Editing a minibinder against a methyl-accepting transducer domain

The target was a methyl-accepting transducer domain-containing protein from Azoarcus sp. DD4.

Target sequence: MHTAFTEIRQLVEDFLRRTAAIAELTHQVKGIAGQTNLLALNAAIEAARAGEQGRGFAVVADEVRKLAEHSSQAAGGIEEVATALGAQSATVGDSLQSGHRSLEAALEQLAGLQQVMLAAGDAVATTTREIDGNAEAVREQSRGSTEVAGKVDEIARMVEDNSQVVVRAAGAARKLEELAGGLAGAVLVFRV

Starting binder sequence: MLRRLLREHMRQARRINRLIAKLSKVDFDSPEGRRLMRELARIPRKQSRTLPEIEEAAEEMAS

Backbone model:
């Protein structure tokens, strides 16, 4: 990622250097074309003064002058293109730097997210251990409940046995009452 | 390629300037004057051929 950014930045800088070199050469061409234009103009004037003798020279001088003007205009056009490309390259450089900063910020956010995810994993592990402990406690509670149910059943049997003892005691009490009544009756018969 | 074409164009322009200067000093009807004039006529033809190449290279640079 950083290597790709450095490579693209290097390409932009290399492009800027090449564009500047072309702008410099173009400036020199424009200067020479201006000189040629003036020399050709002066040559055309001299040819006109020579009359018939200078007619061929006048034609060539005029052709040279026109080509110098065309060369100057072409150089001007190239200079404009080089300037525009320089401005565009600067804009590309700025966008590249901005994108690099955004990427660095995103990587920082991902690192923070990783920390949050590790903390969440730890919390889940802790919760899982607590759930396992609760499950074990529930199993122990269930065993305890079964034991209590068994003791309640035992108590129910004791209540049944006690009830039978009470029935027998009531029966014995009724028998004693009958015997006491019979004895009281036997005492009354001796009267004297 | 554009830099090479521009350098060549400059060389031809300097040659034109020297030929004009020489022609200003000689009789146009002399053998030397006719020779110089033939030489001077040749260079604009060469520049006419190469100037579109320079313009084309500049347009490629703009795209």

Nothing was measured in the laboratory; every structure and outcome was a computed prediction.

1. The first variant changed the binder's L to V at position 51 and A to Y at position 62. Both lay in its second helix, L51 against target H70 and A62 against target V81. Introducing these edits lowered the predicted affinity, and the starting design remained the parent. No reliable binding arrangement emerged. Valine may have been too short or tyrosine too bulky.

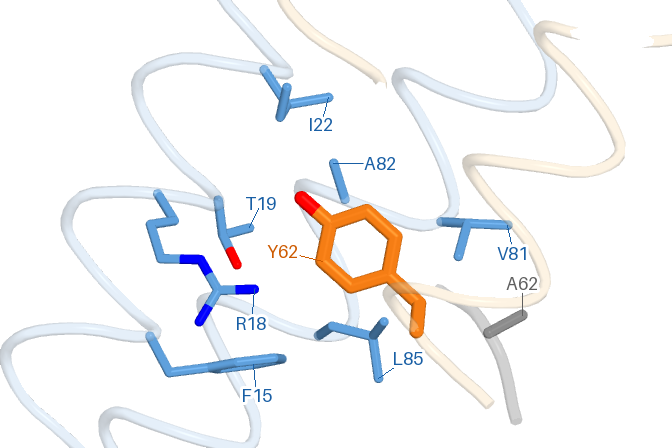
A to Y at position 62 near target I22, V81 and L85, with the old side chain gray, the new one orange and target residues blue. In every panel, a dashed line is a polar contact in that particular model; only those that persist from model to model count as bonds in the text.

2. L became F at position 6, in the first helix, and L became N at position 51. The leucines had touched target V29 and H70, respectively. The predicted consequence was weakened binding, and both edits were dropped. The binder could not be placed with confidence, leaving it unclear whether the larger ring or the polar amide was responsible.

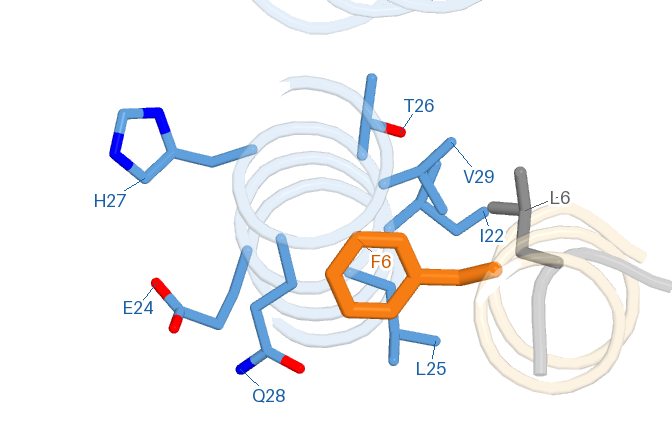
L to F at position 6, overlaid on the parent's pose near target L25, T26 and V29.

3. The edits were M to I at position 10, in the first helix, and F to E at position 28, in the loop. M10 had rested on target Q28 and V29, and F28 on target A50, G54 and F57. With these edits, the modelled complex seemed more tightly bound, and the variant became the parent. I10 kept the methionine's partners, while E28 touched F57 and hydrogen-bonded to its backbone. That bond may have anchored the loop, though packing also increased elsewhere and binder E55 lost its hydrogen bond to target H70.

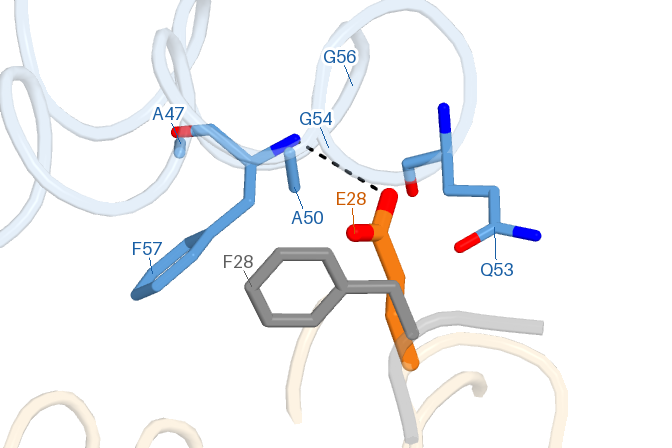
F to E at position 28 near target A50, G54 and F57.

4. E was changed to S at position 28, and M to R at position 37 in the second helix. E28 had bonded to the backbone of target F57, and M37 had lain against target F57 and V60. The edits appeared to impair predicted binding severely and were discarded. No dependable pose was found. Serine may have fallen short of the backbone, and arginine probably suited the nonpolar patch poorly.

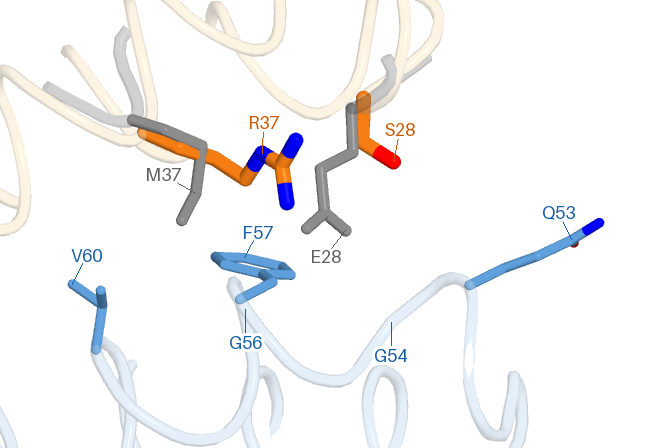
M to R at position 37 and E to S at position 28, overlaid on the parent's pose near target G56, F57 and V60.

5. This variant carried A to L at position 13 and L to K at position 40. A13 had faced target I32 from the first helix, and L40 target F57 and V60 from the second. Introducing the pair sharply lowered the predicted affinity, so the parent stood. The binding geometry was uncertain, but crowding at I32 or a charge against hydrophobic residues could explain the loss.

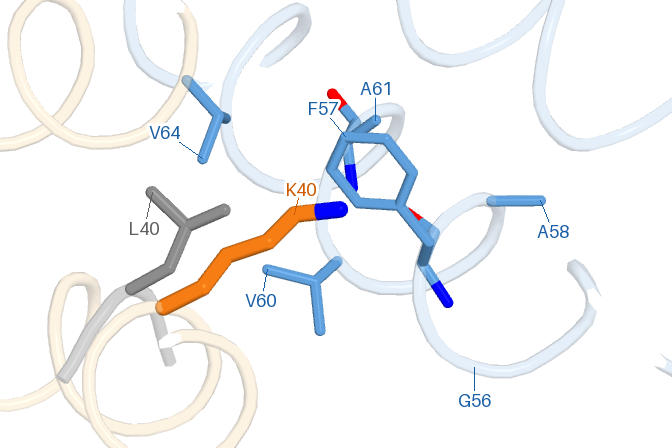
L to K at position 40, overlaid on the parent's pose near target F57, V60 and V64.

6. R became P at position 3, and D became Q at position 29. R3, at the start of the first helix, had touched target I22 and L25 and lain near the like-charged target R18; D29, in the loop, had no lasting contact. The computed consequence was strengthened binding, and both edits were carried forward. P3 kept I22, Q29 grazed target Q53, and binder E55 regained its bond to H70. Relief of charge repulsion was a plausible cause, and proline is generally tolerated in a helix's first turn.

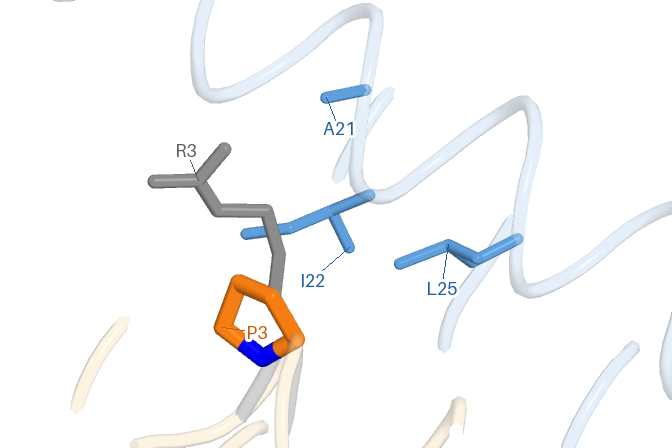
R to P at position 3 near target A21, I22 and L25.

7. The edits were M to G at position 37 and L to F at position 51. M37 had covered target G56, F57 and V60, and L51 target H70 and S71. With them, the modelled complex seemed far more loosely bound, and neither was kept. F51 added target L67, but G37 made no stable contact. Glycine probably left the hydrophobic patch bare and may have loosened the helix, although the phenylalanine could have shared the blame.

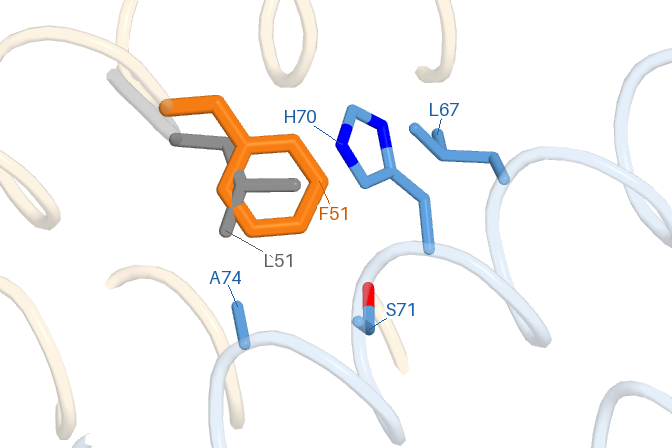
L to F at position 51 near target L67, H70 and S71.

8. P was changed to N at position 3, and R to I at position 45. P3 had touched target I22, whereas R45, in the second helix, had no regular partner on the target. The edits appeared to impair predicted binding greatly and were set aside. No trustworthy pose remained to show why.

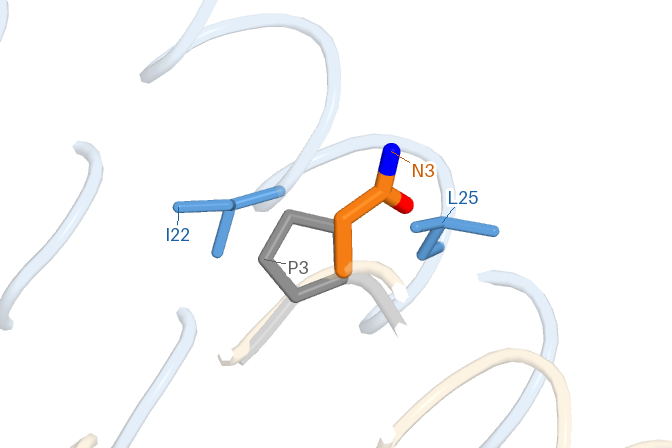
P to N at position 3, overlaid on the parent's pose near target I22 and L25.

9. This variant combined L to Y at position 51 with M to F at position 61. L51 had met target H70 and S71, while M61, near the binder's end, had met target I22, V81, A82 and L85. Introducing the two rings greatly lowered the predicted affinity, and the parent was retained. Y51 bonded to the H70 backbone and touched target A74, and F61 added target T19. However, binder E55 lost H70 and A74, and binder A62 lost V81, suggesting that the extra bulk displaced neighbouring contacts.

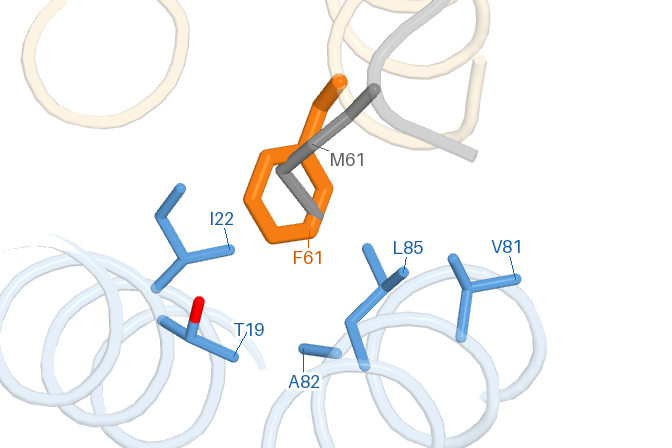
M to F at position 61 near target T19, I22, V81 and L85.

10. H became Y at position 9, and P became K at position 44. H9, in the first helix, had touched target V29 and hydrogen-bonded to target S71; P44, within the second, had touched target V64. The predicted consequence was greatly strengthened binding, and this variant became the parent. Y9 kept the histidine's contacts, while K44 kept V64 and formed a salt bridge with target E63. The charge pair and the removal of a mid-helix proline probably helped, though tyrosine's share could not be separated.

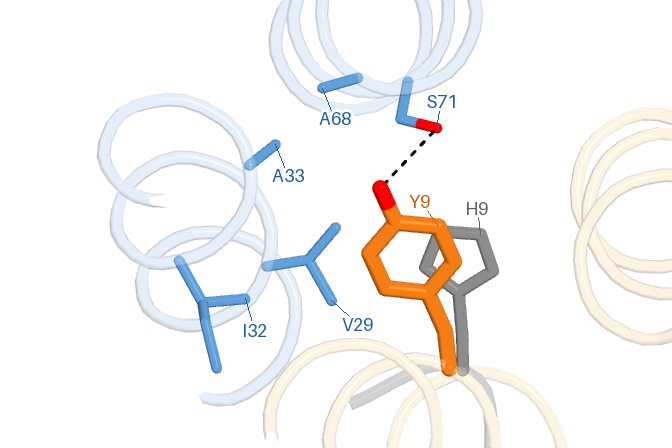
H to Y at position 9 near target V29, I32 and S71.

11. The edits were E to D at position 28 and M to K at position 37. E28 had touched target G54 and bonded to the F57 backbone, and M37 had rested on target F57 and V60. With these edits, the modelled complex seemed much more loosely bound, and they were rejected. The binder had no convincing placement. As in variant 4, a shorter loop residue came with a positive charge beside a nonpolar patch, and either could have been the cause.

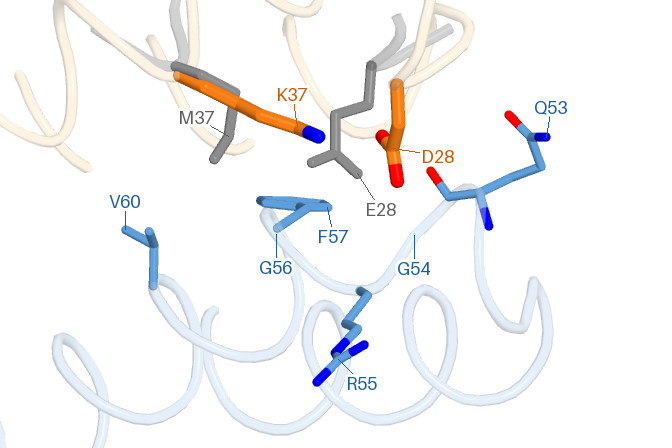
E to D at position 28 and M to K at position 37, overlaid on the parent's pose near target G54, F57 and V60.

12. L was changed to Y at position 6, and Q to R at position 29. L6 had nestled against target L25 and V29, while Q29 had only brushed target Q53. The edits appeared to impair predicted binding severely and were not kept. The pose was unresolved, but tyrosine may have fitted the leucine's site poorly, echoing variant 2.

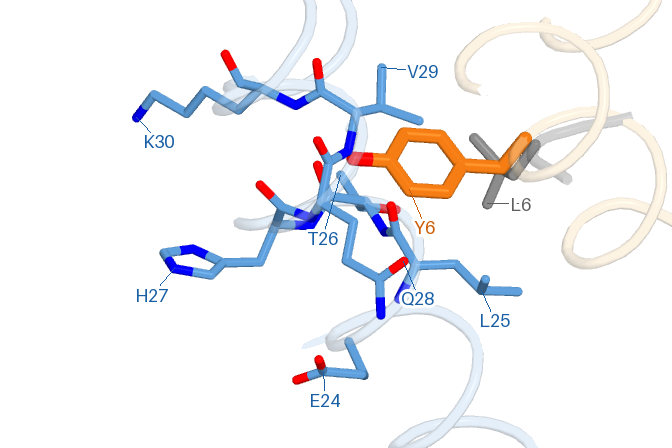
L to Y at position 6, overlaid on the parent's pose near target L25, T26 and V29.

13. This variant carried L to E at position 6 and A to V at position 13. L6 had contacted target L25 and V29, and A13 target I32. Introducing the edits lowered the predicted affinity steeply, leaving the parent in place. Both new residues kept those partners, and E6 even hydrogen-bonded to target T26. That bond may not have repaid the cost of placing a charge among nonpolar residues, and valine also favors helices less than alanine does.

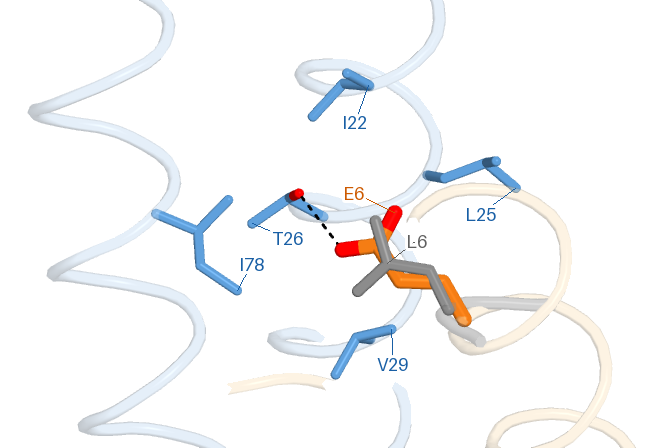
L to E at position 6 near target L25, T26 and V29.

14. L became A at position 23, late in the first helix, and E became Y at position 28. Both had touched target F57, with E28 also bonding to its backbone and meeting target G54. The computed consequence was roughly preserved binding, so the parent stayed. A23 still reached F57, and Y28 lacked the bond but spread across target A47, A50, Q53, G54 and F57. Broader packing may have made up for the lost bond.

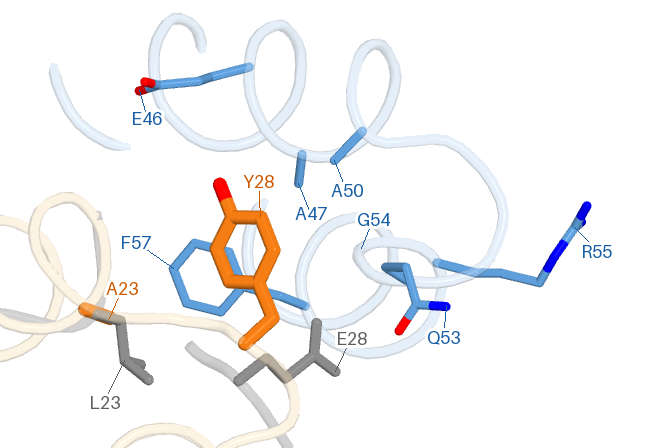
E to Y at position 28 and L to A at position 23 near target A47, A50, Q53 and F57.

15. The edits were N to W at position 17 and A to M at position 58. N17, in the first helix, had hydrogen-bonded to target T36 and touched target L39; A58, in the second, had faced target I78. With the pair, the modelled complex seemed far more loosely bound, and both were dropped. No firm pose was obtained. Either larger side chain might have pushed the helices off the target, and tryptophan probably forfeited the T36 bond.

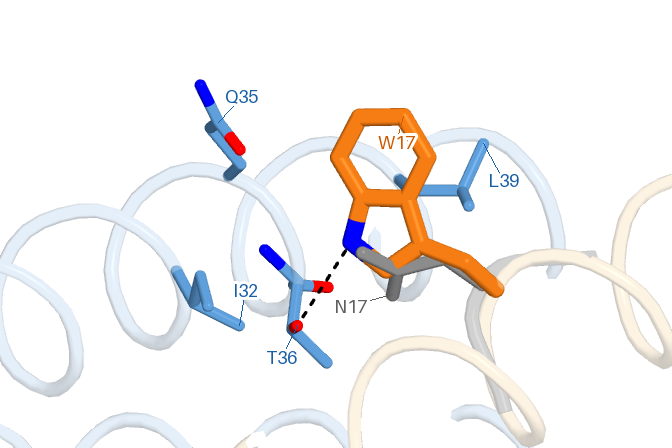
N to W at position 17, overlaid on the parent's pose near target I32, T36 and L39.

16. L was changed to I at position 2, and K to N at position 44. L2, at the binder's start, had touched target I22, and K44 had touched target V64 and paired with target E63. The edits appeared to impair predicted binding greatly and were discarded. I2 kept I22, but N44 retained only V64. The missing salt bridge was the likeliest explanation, consistent with variant 10.

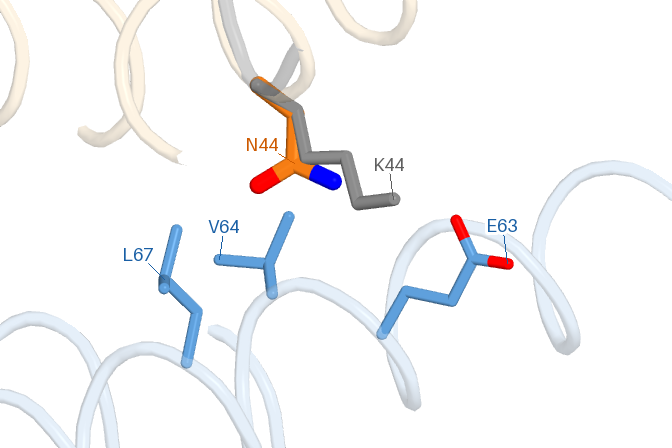
K to N at position 44 near target E63, V64 and L67.

17. This variant combined M to Y at position 37 with M to F at position 61. M37 had lain on target F57 and V60, and M61 on target V81 and L85. Introducing both kept the predicted affinity about level, and the parent was retained. Y37 held its patch and bonded to the backbone of target G56, while F61 added target I22 and A82. Both sites seemed to accept rings, which pointed toward Y51 as the trouble in variant 9.

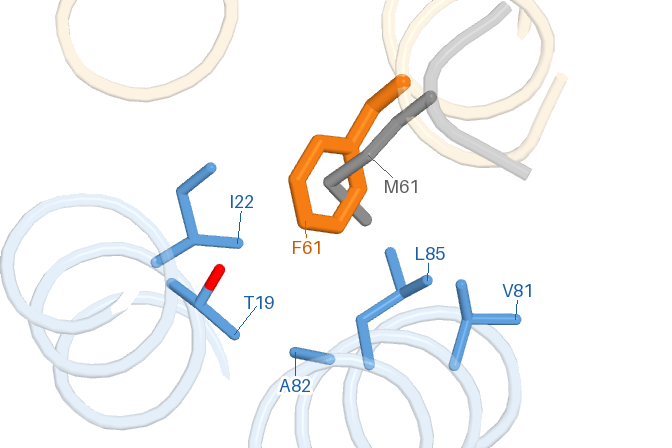
M to F at position 61 near target I22, V81, A82 and L85.

18. L became F at position 6, and N became V at position 17. L6 had touched target L25 and V29, and N17 target T36 and L39. The predicted consequence was weakened binding, and the edits were not adopted. V17 kept its packing but lost the hydrogen bond to T36. F6 also reached target T26 and I78, yet binder P3 lost I22 and binder R7 lost L25. The missing bond or a ring-induced shift of the helix could have been responsible.

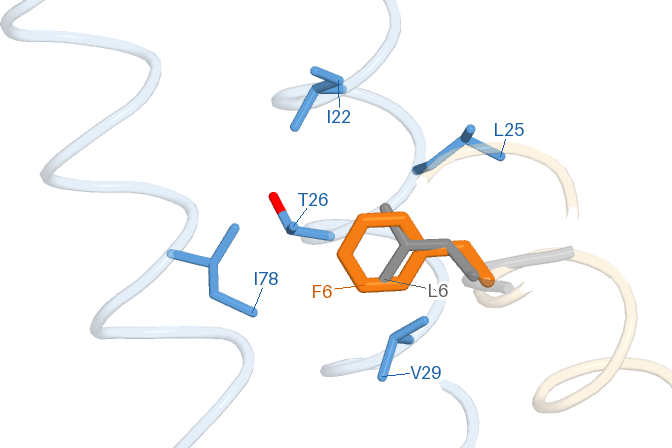
L to F at position 6 near target L25, T26, V29 and I78.

The best design was variant 10, which had a confidently modelled interface and was predicted to bind far better than the start. It carried R to P at position 3, H to Y at 9, M to I at 10, F to E at 28, D to Q at 29 and P to K at 44.

Final binder sequence: MLPRLLREYIRQARRINRLIAKLSKVDEQSPEGRRLMRELARIKRKQSRTLPEIEEAAEEMAS

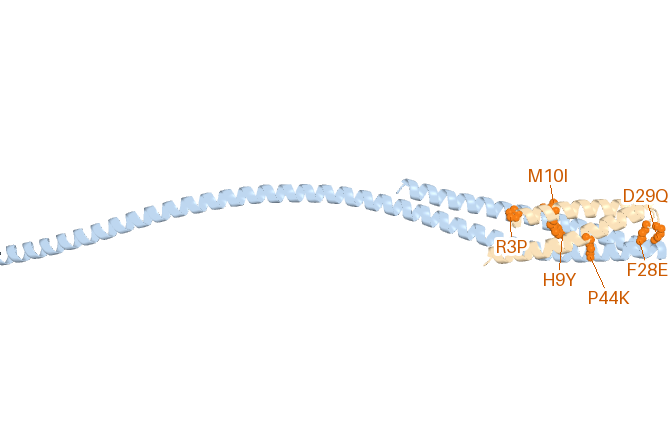
The final complex, with the target pale blue, the binder pale orange and side chains that differ from the start as orange spheres.

For this target, the predictions favored two helices laying mostly nonpolar side chains along its helical surface, though paired edits made each single preference an inference. Leucine suited binder position 6, against target L25 and V29, and position 51, against target H70 and S71; every variant replacing either fared worse. Target F57 and V60 seemed to want methionine or tyrosine at binder position 37 and leucine at 40. Alanine was favored at 13 and 58, facing target I32 and I78, while 61 accepted methionine or phenylalanine against target V81 and L85.

The favored polar anchors were binder K44 with target E63, Y9 with target S71, N17 with target T36, and E28 with the backbone of target F57, although tyrosine could also serve at 28. The predictions argued against charges on the hydrophobic patches, a positive residue near target R18, glycine or proline within the second helix, and extra bulk at closely fitted sites, even where it added contacts.